# Tuning a minibinder against Rpo11

The target is DNA-directed RNA polymerase subunit Rpo11 from Pyrobaculum aerophilum: MSPVLRLEILKLDDKYLELKAKGETYTLFSPLVEYLSNDPDVEYVQFDVDHPLQENAYFKLKVKRGNPLEAIQRAVNAILSDLEELERGFFS

The starting design is a 68-residue minibinder: MSAAEKLLLALLVLALEQGYRAFEIMDDGYVNLISDKGTVRITKDTAERRGRAARERVKANERRLASN

Backbone model:
Amino acid sequence: MSPVLRLEILKLDDKYLELKAKGETYTLFSPLVEYLSNDPDVEYVQFDVDHPLQENAYFKLKVKRGNPLEAIQRAVNAILSDLEELERGFFS
Amino acid sequence: MSAAEKLLLALLVLALEQGYRAFEIMDDGYVNLISDKGTVRITKDTAERRGRAARERVKANERRLASN
């Protein structure tokens, strides 16, 4: 069977992360870019789609301070916290 | 955001923390973790559990460094 989504770590340094993704990835990486672009420890973050029909996308992250894993973890926590907030607020 | 997207976020943290080269979410409910040593095939439930554990390890390491 084919993968629904594949993610490759092309480069991981002390300060730099580059990912290649194939599949439906825009809905994931768009919020990651939003949170990371507001992170004071992030120098830059980019998400580019190679060709929409090919569904290849590239994500690039460079940090000023700390390391890329720490920045990703903060963004992931923020995304998941926002989702929990929406889920809790619907029933009373 | 779907359950698949939550799994993807958890797997991203796991892969960066443990040094995997790549991962694949399959349409049959399995996940492939890809490293230089080969490919490990795990269930989606196992992947979620391992992803949560990786996030806790990263959080704990940050607290250890901050408490110097």

The binder's first helix lies in a hydrophobic groove lined by target L7, L19, L28, I72 and V76. Its first strand pairs with the target's backbone between V4 and I9, and its second helix meets the target helix carrying Q73, N77 and L80.

All structures and binding effects here are model predictions, and experiments might disagree. Each mutant is built from and compared with the working design, the best so far. Mutated positions always belong to the binder.

## The groove and its flanks

Which is predicted to bind more strongly, the starting design or a mutant with K to R at position 6, L to G at 8 and R to P at 21? Binder K6 forms a salt bridge with target E87, L8 touches target L5 and L28, and R21 pairs with target I9.

The mutant is predicted to be slightly stronger and becomes the working design. The salt bridge goes and G8 makes little contact, while P21 keeps the backbone bond. These contacts do not explain the gain.

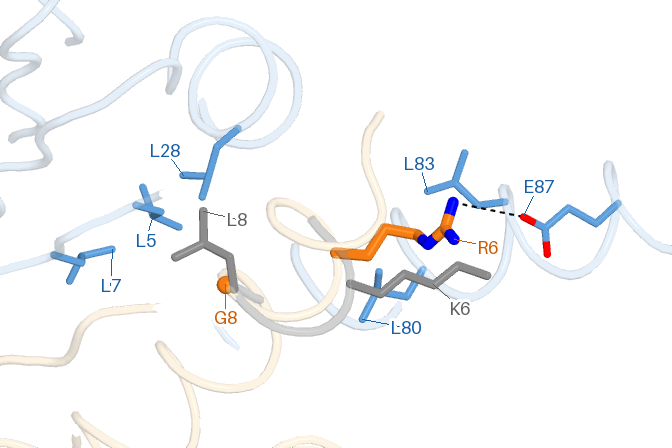
K to R at position 6 and L to G at 8 near target L5, L28 and E87, with old side chains gray, new ones orange and target residues blue. Each close-up shows one of several predicted models, with close polar atoms joined by dashes; the text counts only contacts that most of the models share.

What would you expect from R to K at position 6, R to I at 55 and V to M at 58? Binder R6 touches target L80 and L83, R55 hydrogen-bonds to target N77, and V58 meets target L69 and Q73.

Expect weaker binding. K6 regains its salt bridge, but I55 only grazes the target and M58 leaves target L69, losses that may outweigh it.

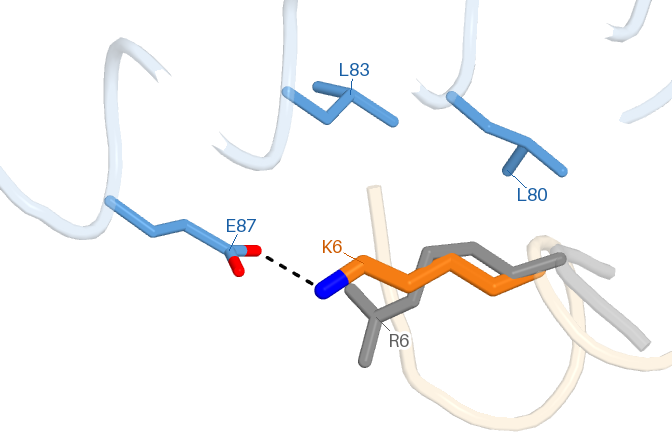
R to K at position 6 beside target L80, L83 and E87.

## The paired strand and nearby helix

Is A to H at position 22, where alanine rests against target E8, expected to hurt binding?

Yes, predicted binding suffers. Histidine adds a hydrogen bond to target E8, but contacts with target I79 and L80 are lost elsewhere. The larger ring may disturb how the binder sits.

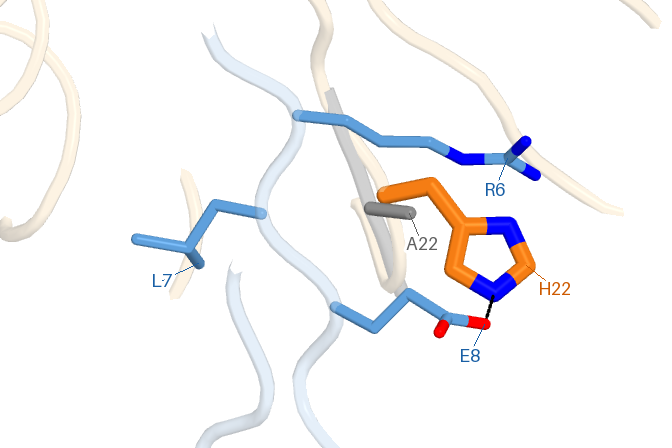
A to H at position 22 beside target R6, L7 and E8.

Is affinity expected to rise with E to Y at position 5, A to R at 15, I to F at 25 and I to Y at 34? Binder E5 hydrogen-bonds to target T27 and I25 lies against target L5, while A15 and I34 make little contact.

No, a large decrease is expected. The binder shifts, Y5 ends up at target L80, and F25 keeps its backbone bonds but loses its packing against target L5. The added bulk probably cannot fit the original arrangement.

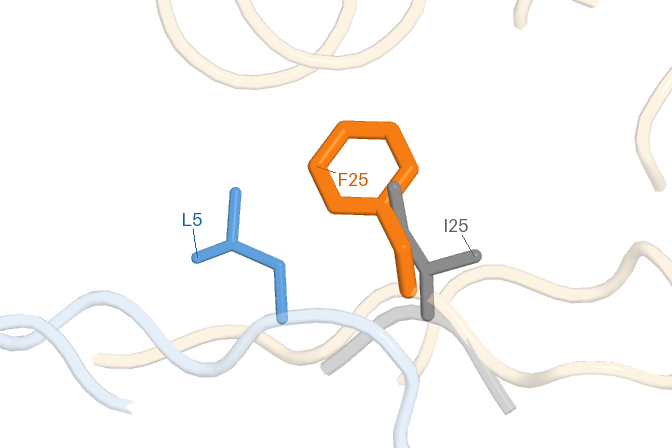
I to F at position 25 beside target L5.

What is the likely effect of E to T at position 5, M to E at 26, T to S at 43 and V to M at 58? Binder E5 touches target T27 and L28, M26 covers the target's first three residues, T43 has no steady contact, and V58 meets target L69 and Q73.

A loss is predicted. T5 hydrogen-bonds to target E24 and T27, but E26 scarcely reaches the target and M58 again leaves target L69. Lost hydrophobic contact is a plausible cause.

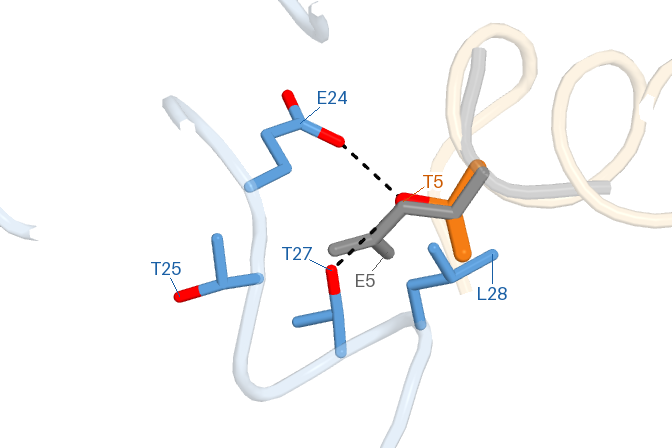
E to T at position 5 beside target E24, T27 and L28.

## Along the target's long helix

Does the binder do better in the prediction with E to M at position 62, where glutamate forms a salt bridge with target R74?

Yes, modelled binding is slightly better, and the mutation is kept. Methionine lies against target E70 and Q73. A neutral chain may sit more easily beside acidic E70.

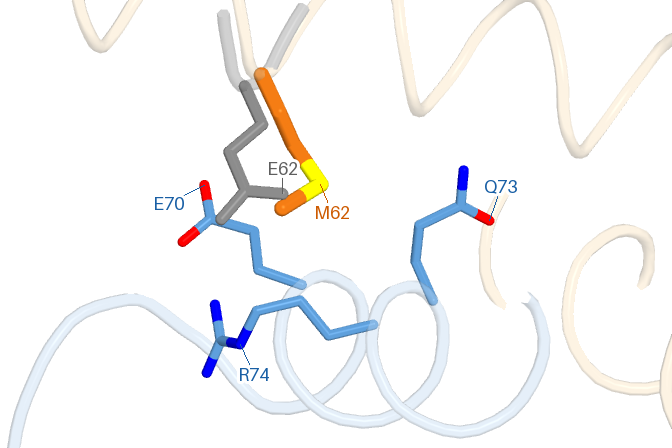
E to M at position 62 beside target E70, Q73 and R74.

How does A to P at position 10 rank against the working design? The alanine only brushes target V76.

They look equivalent in the prediction, so the working design stays. Proline reaches target L80, but binder E5 loses its hydrogen bond to target T27, and the effects may cancel.

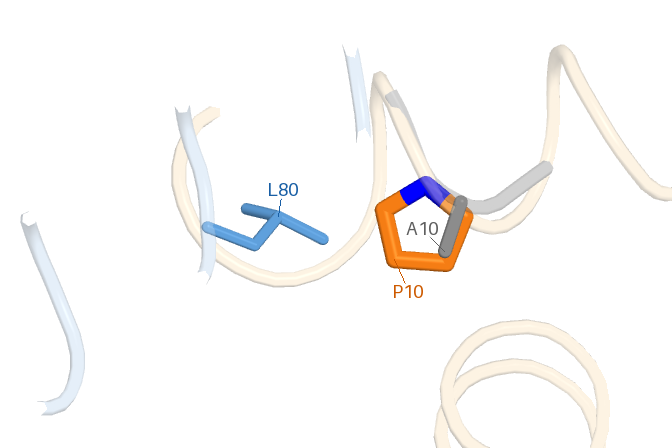
A to P at position 10 beside target L80.

What would you expect from V to Q at position 13, P to W at 21 and R to H at 55? Binder V13 touches target V76, P21 pairs with target I9, and R55 hydrogen-bonds to target Q73 and N77.

Expect weaker binding. W21 adds contact with target E8, and H55 trades the old hydrogen bonds for one to target E84. Polar Q13 may be a poor partner for hydrophobic target V76, though its effect is not isolated.

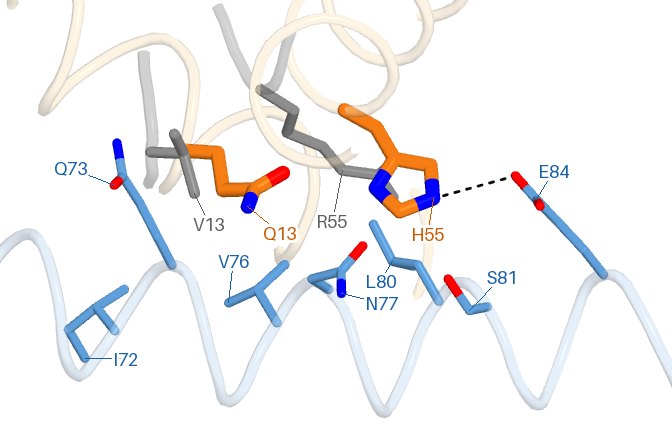
R to H at position 55 and V to Q at 13 near target V76, N77 and E84.

Is any harm expected from E to A at position 5, A to P at 10, R to M at 55 and L to N at 65? Binder E5 sits near acidic target E24, R55 touches target N77 and L80, and A10 and L65 make little contact.

No, the set is predicted to help, and it gives the new working design. M55 spreads over target V76, N77 and L80, and P10 also meets L80. More nonpolar contact, and less repulsion at position 5, may both contribute.

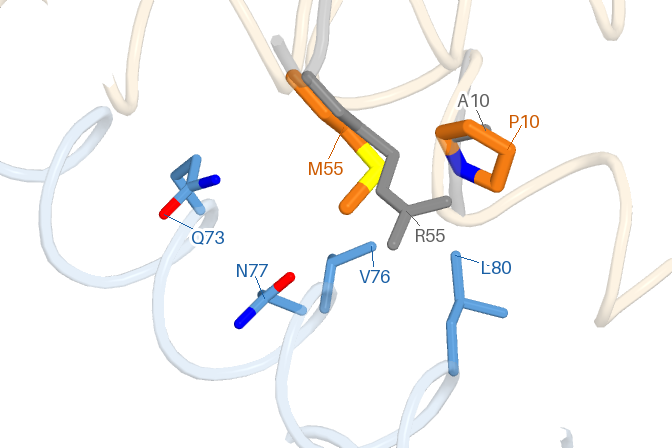
R to M at position 55 and A to P at 10 near target V76, N77 and L80.

## The groove's floor and rims

Is affinity expected to increase with L to V at position 9, L to T at 12 and V to N at 58? Binder L9 reaches target L28, L32, V76 and I79, L12 reaches target L7, L19 and I72, and V58 meets target L69 and Q73.

No, a large decrease is expected. V9 loses target L32 and I79, and T12 hardly touches the groove, although N58 hydrogen-bonds to target Q73. The shorter side chains probably leave the hydrophobic floor unfilled.

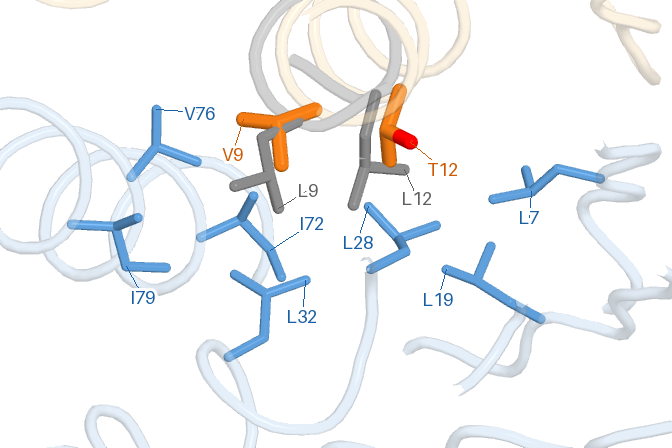
L to V at position 9 and L to T at 12 among target L7, L19, L32 and I79.

What is the likely effect of R to K at position 6, P to K at 21, M to R at 55 and M to E at 62? In order, the current residues contact target E87, I9, V76 and E70, among others.

No real change is predicted, and the working design stays. R55 loses target V76 but hydrogen-bonds to target N77, while E62 regains its salt bridge with target R74. These trades may balance.

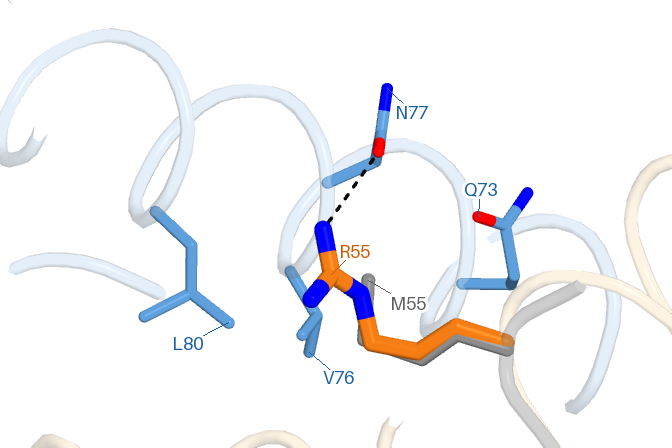
M to R at position 55 beside target V76, N77 and L80.

Is predicted binding better with A to D at position 5, P to R at 21 and M to E at 62? Binder A5 touches target T27, P21 pairs with target I9, and M62 lies against target E70 and Q73.

Yes, computed binding is slightly better, and all three carry forward. D5 hydrogen-bonds to target T27 and touches target L28, R21 keeps the pairing, and E62 bridges to target R74. Together these may just outweigh repulsion from target E24 and E70.

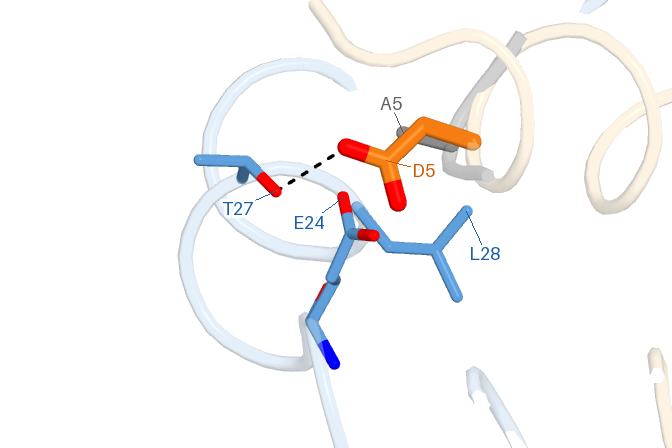
A to D at position 5 beside target E24, T27 and L28.

Which is expected to be stronger, the working design or a mutant with A to N at position 4, R to E at 21, F to W at 23 and M to Y at 55? Binder A4 makes little contact, R21 and F23 pair with target I9 and L7, and M55 covers target Q73, V76, N77 and L80.

The working design is predicted to be far stronger. The strand stays paired and W23 reaches target I9, but Y55 loses target V76 and N77. The larger rings may fit poorly.

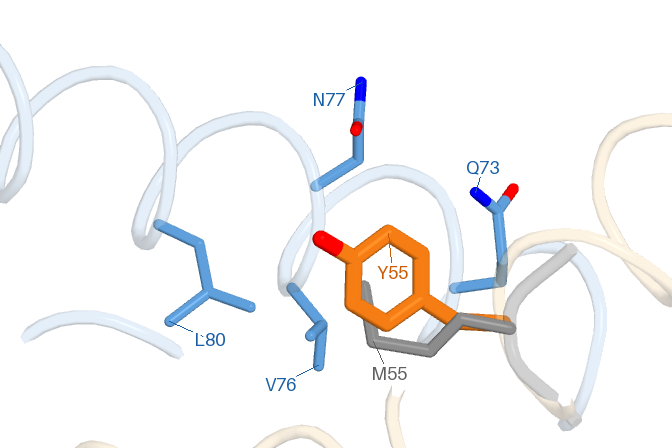
M to Y at position 55 beside target Q73, V76, N77 and L80.

What would you expect from R to K at position 6, M to E at 26 and V to M at 58? Binder R6 touches target L83 and E87, M26 covers target M1 and P3, and V58 meets target L69 and Q73.

Expect much weaker binding. K6 bridges to target E84 and E87 but leaves L83, and E26 again makes little contact. M58 keeps target L69 this time, so losing that contact cannot explain every setback involving it.

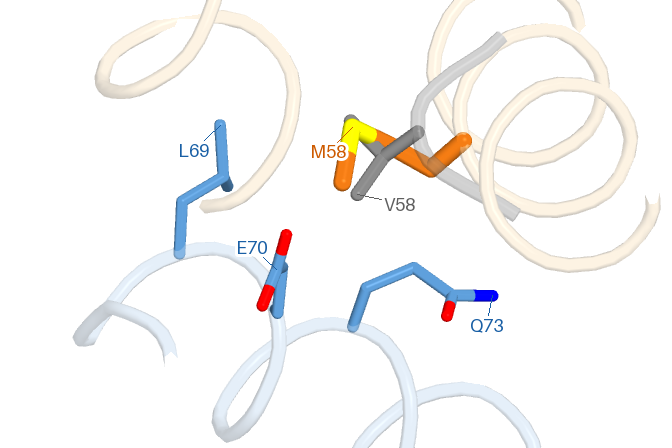
V to M at position 58 beside target L69, E70 and Q73.

Does modelled binding suffer with D to A at position 5, M to Q at 55, V to T at 58 and E to M at 62? Binder D5 hydrogen-bonds to target T27, M55 and V58 flank target Q73, and E62 bridges to target R74.

No, the prediction is essentially neutral, and the working design stays. A5 loses its hydrogen bond, while Q55 makes one to target Q73. T58 keeps valine's contacts, probably because their shapes are similar.

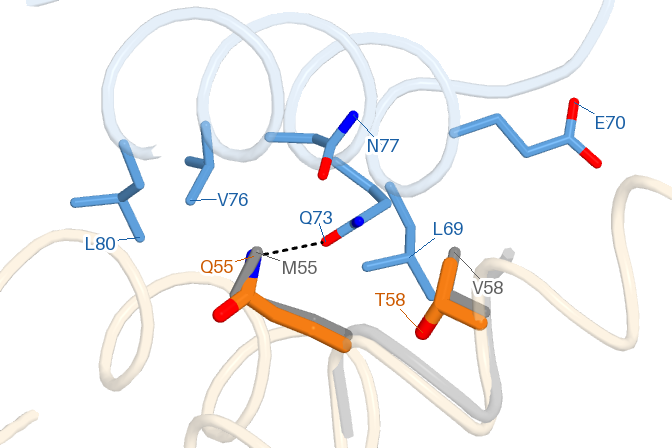
M to Q at position 55 and V to T at 58 near target L69, Q73 and V76.

## The whole interface

The best design overall, predicted to bind far better than the start, is: MSAADRLGLPLLVLALEQGYRAFEIMDDGYVNLISDKGTVRITKDTAERRGRAAMERVKANERRNASN

It carries E to D at position 5, K to R at 6, L to G at 8, A to P at 10, R to M at 55 and L to N at 65.

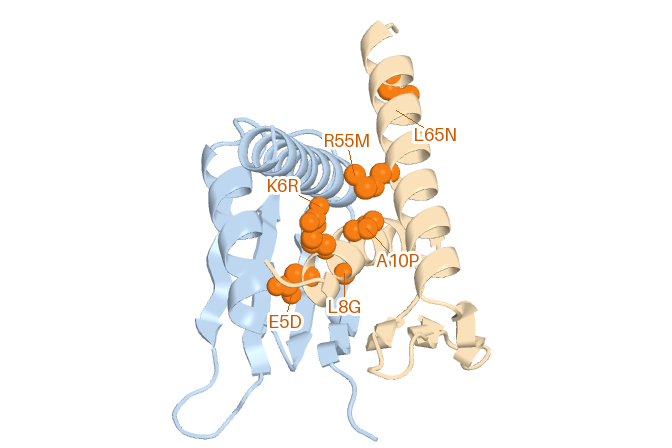
The final complex, with the target pale blue, the binder pale orange and side chains that differ from the start as orange spheres.

The predictions favor a hydrophobic helix face filling the groove, with leucines at binder positions 9 and 12, accompanied by V13 and L16. Binder positions 21, 23 and 25 supply backbone pairing. Position 21 accepts varied side chains, while the best designs keep a small A22 and nonpolar F23, I25 and M26.

Against the target's long helix, they favor a flexible chain such as methionine at position 55 and a compact valine or threonine at 58. Rim positions 5 and 62 accept acidic or nonpolar residues.

The predictions argue against histidine at position 22. Less certainly, because these mutations come in groups, they disfavor shorter or polar residues in the groove, larger rings at 23, 25 or 55, glutamate at 26 and methionine at 58.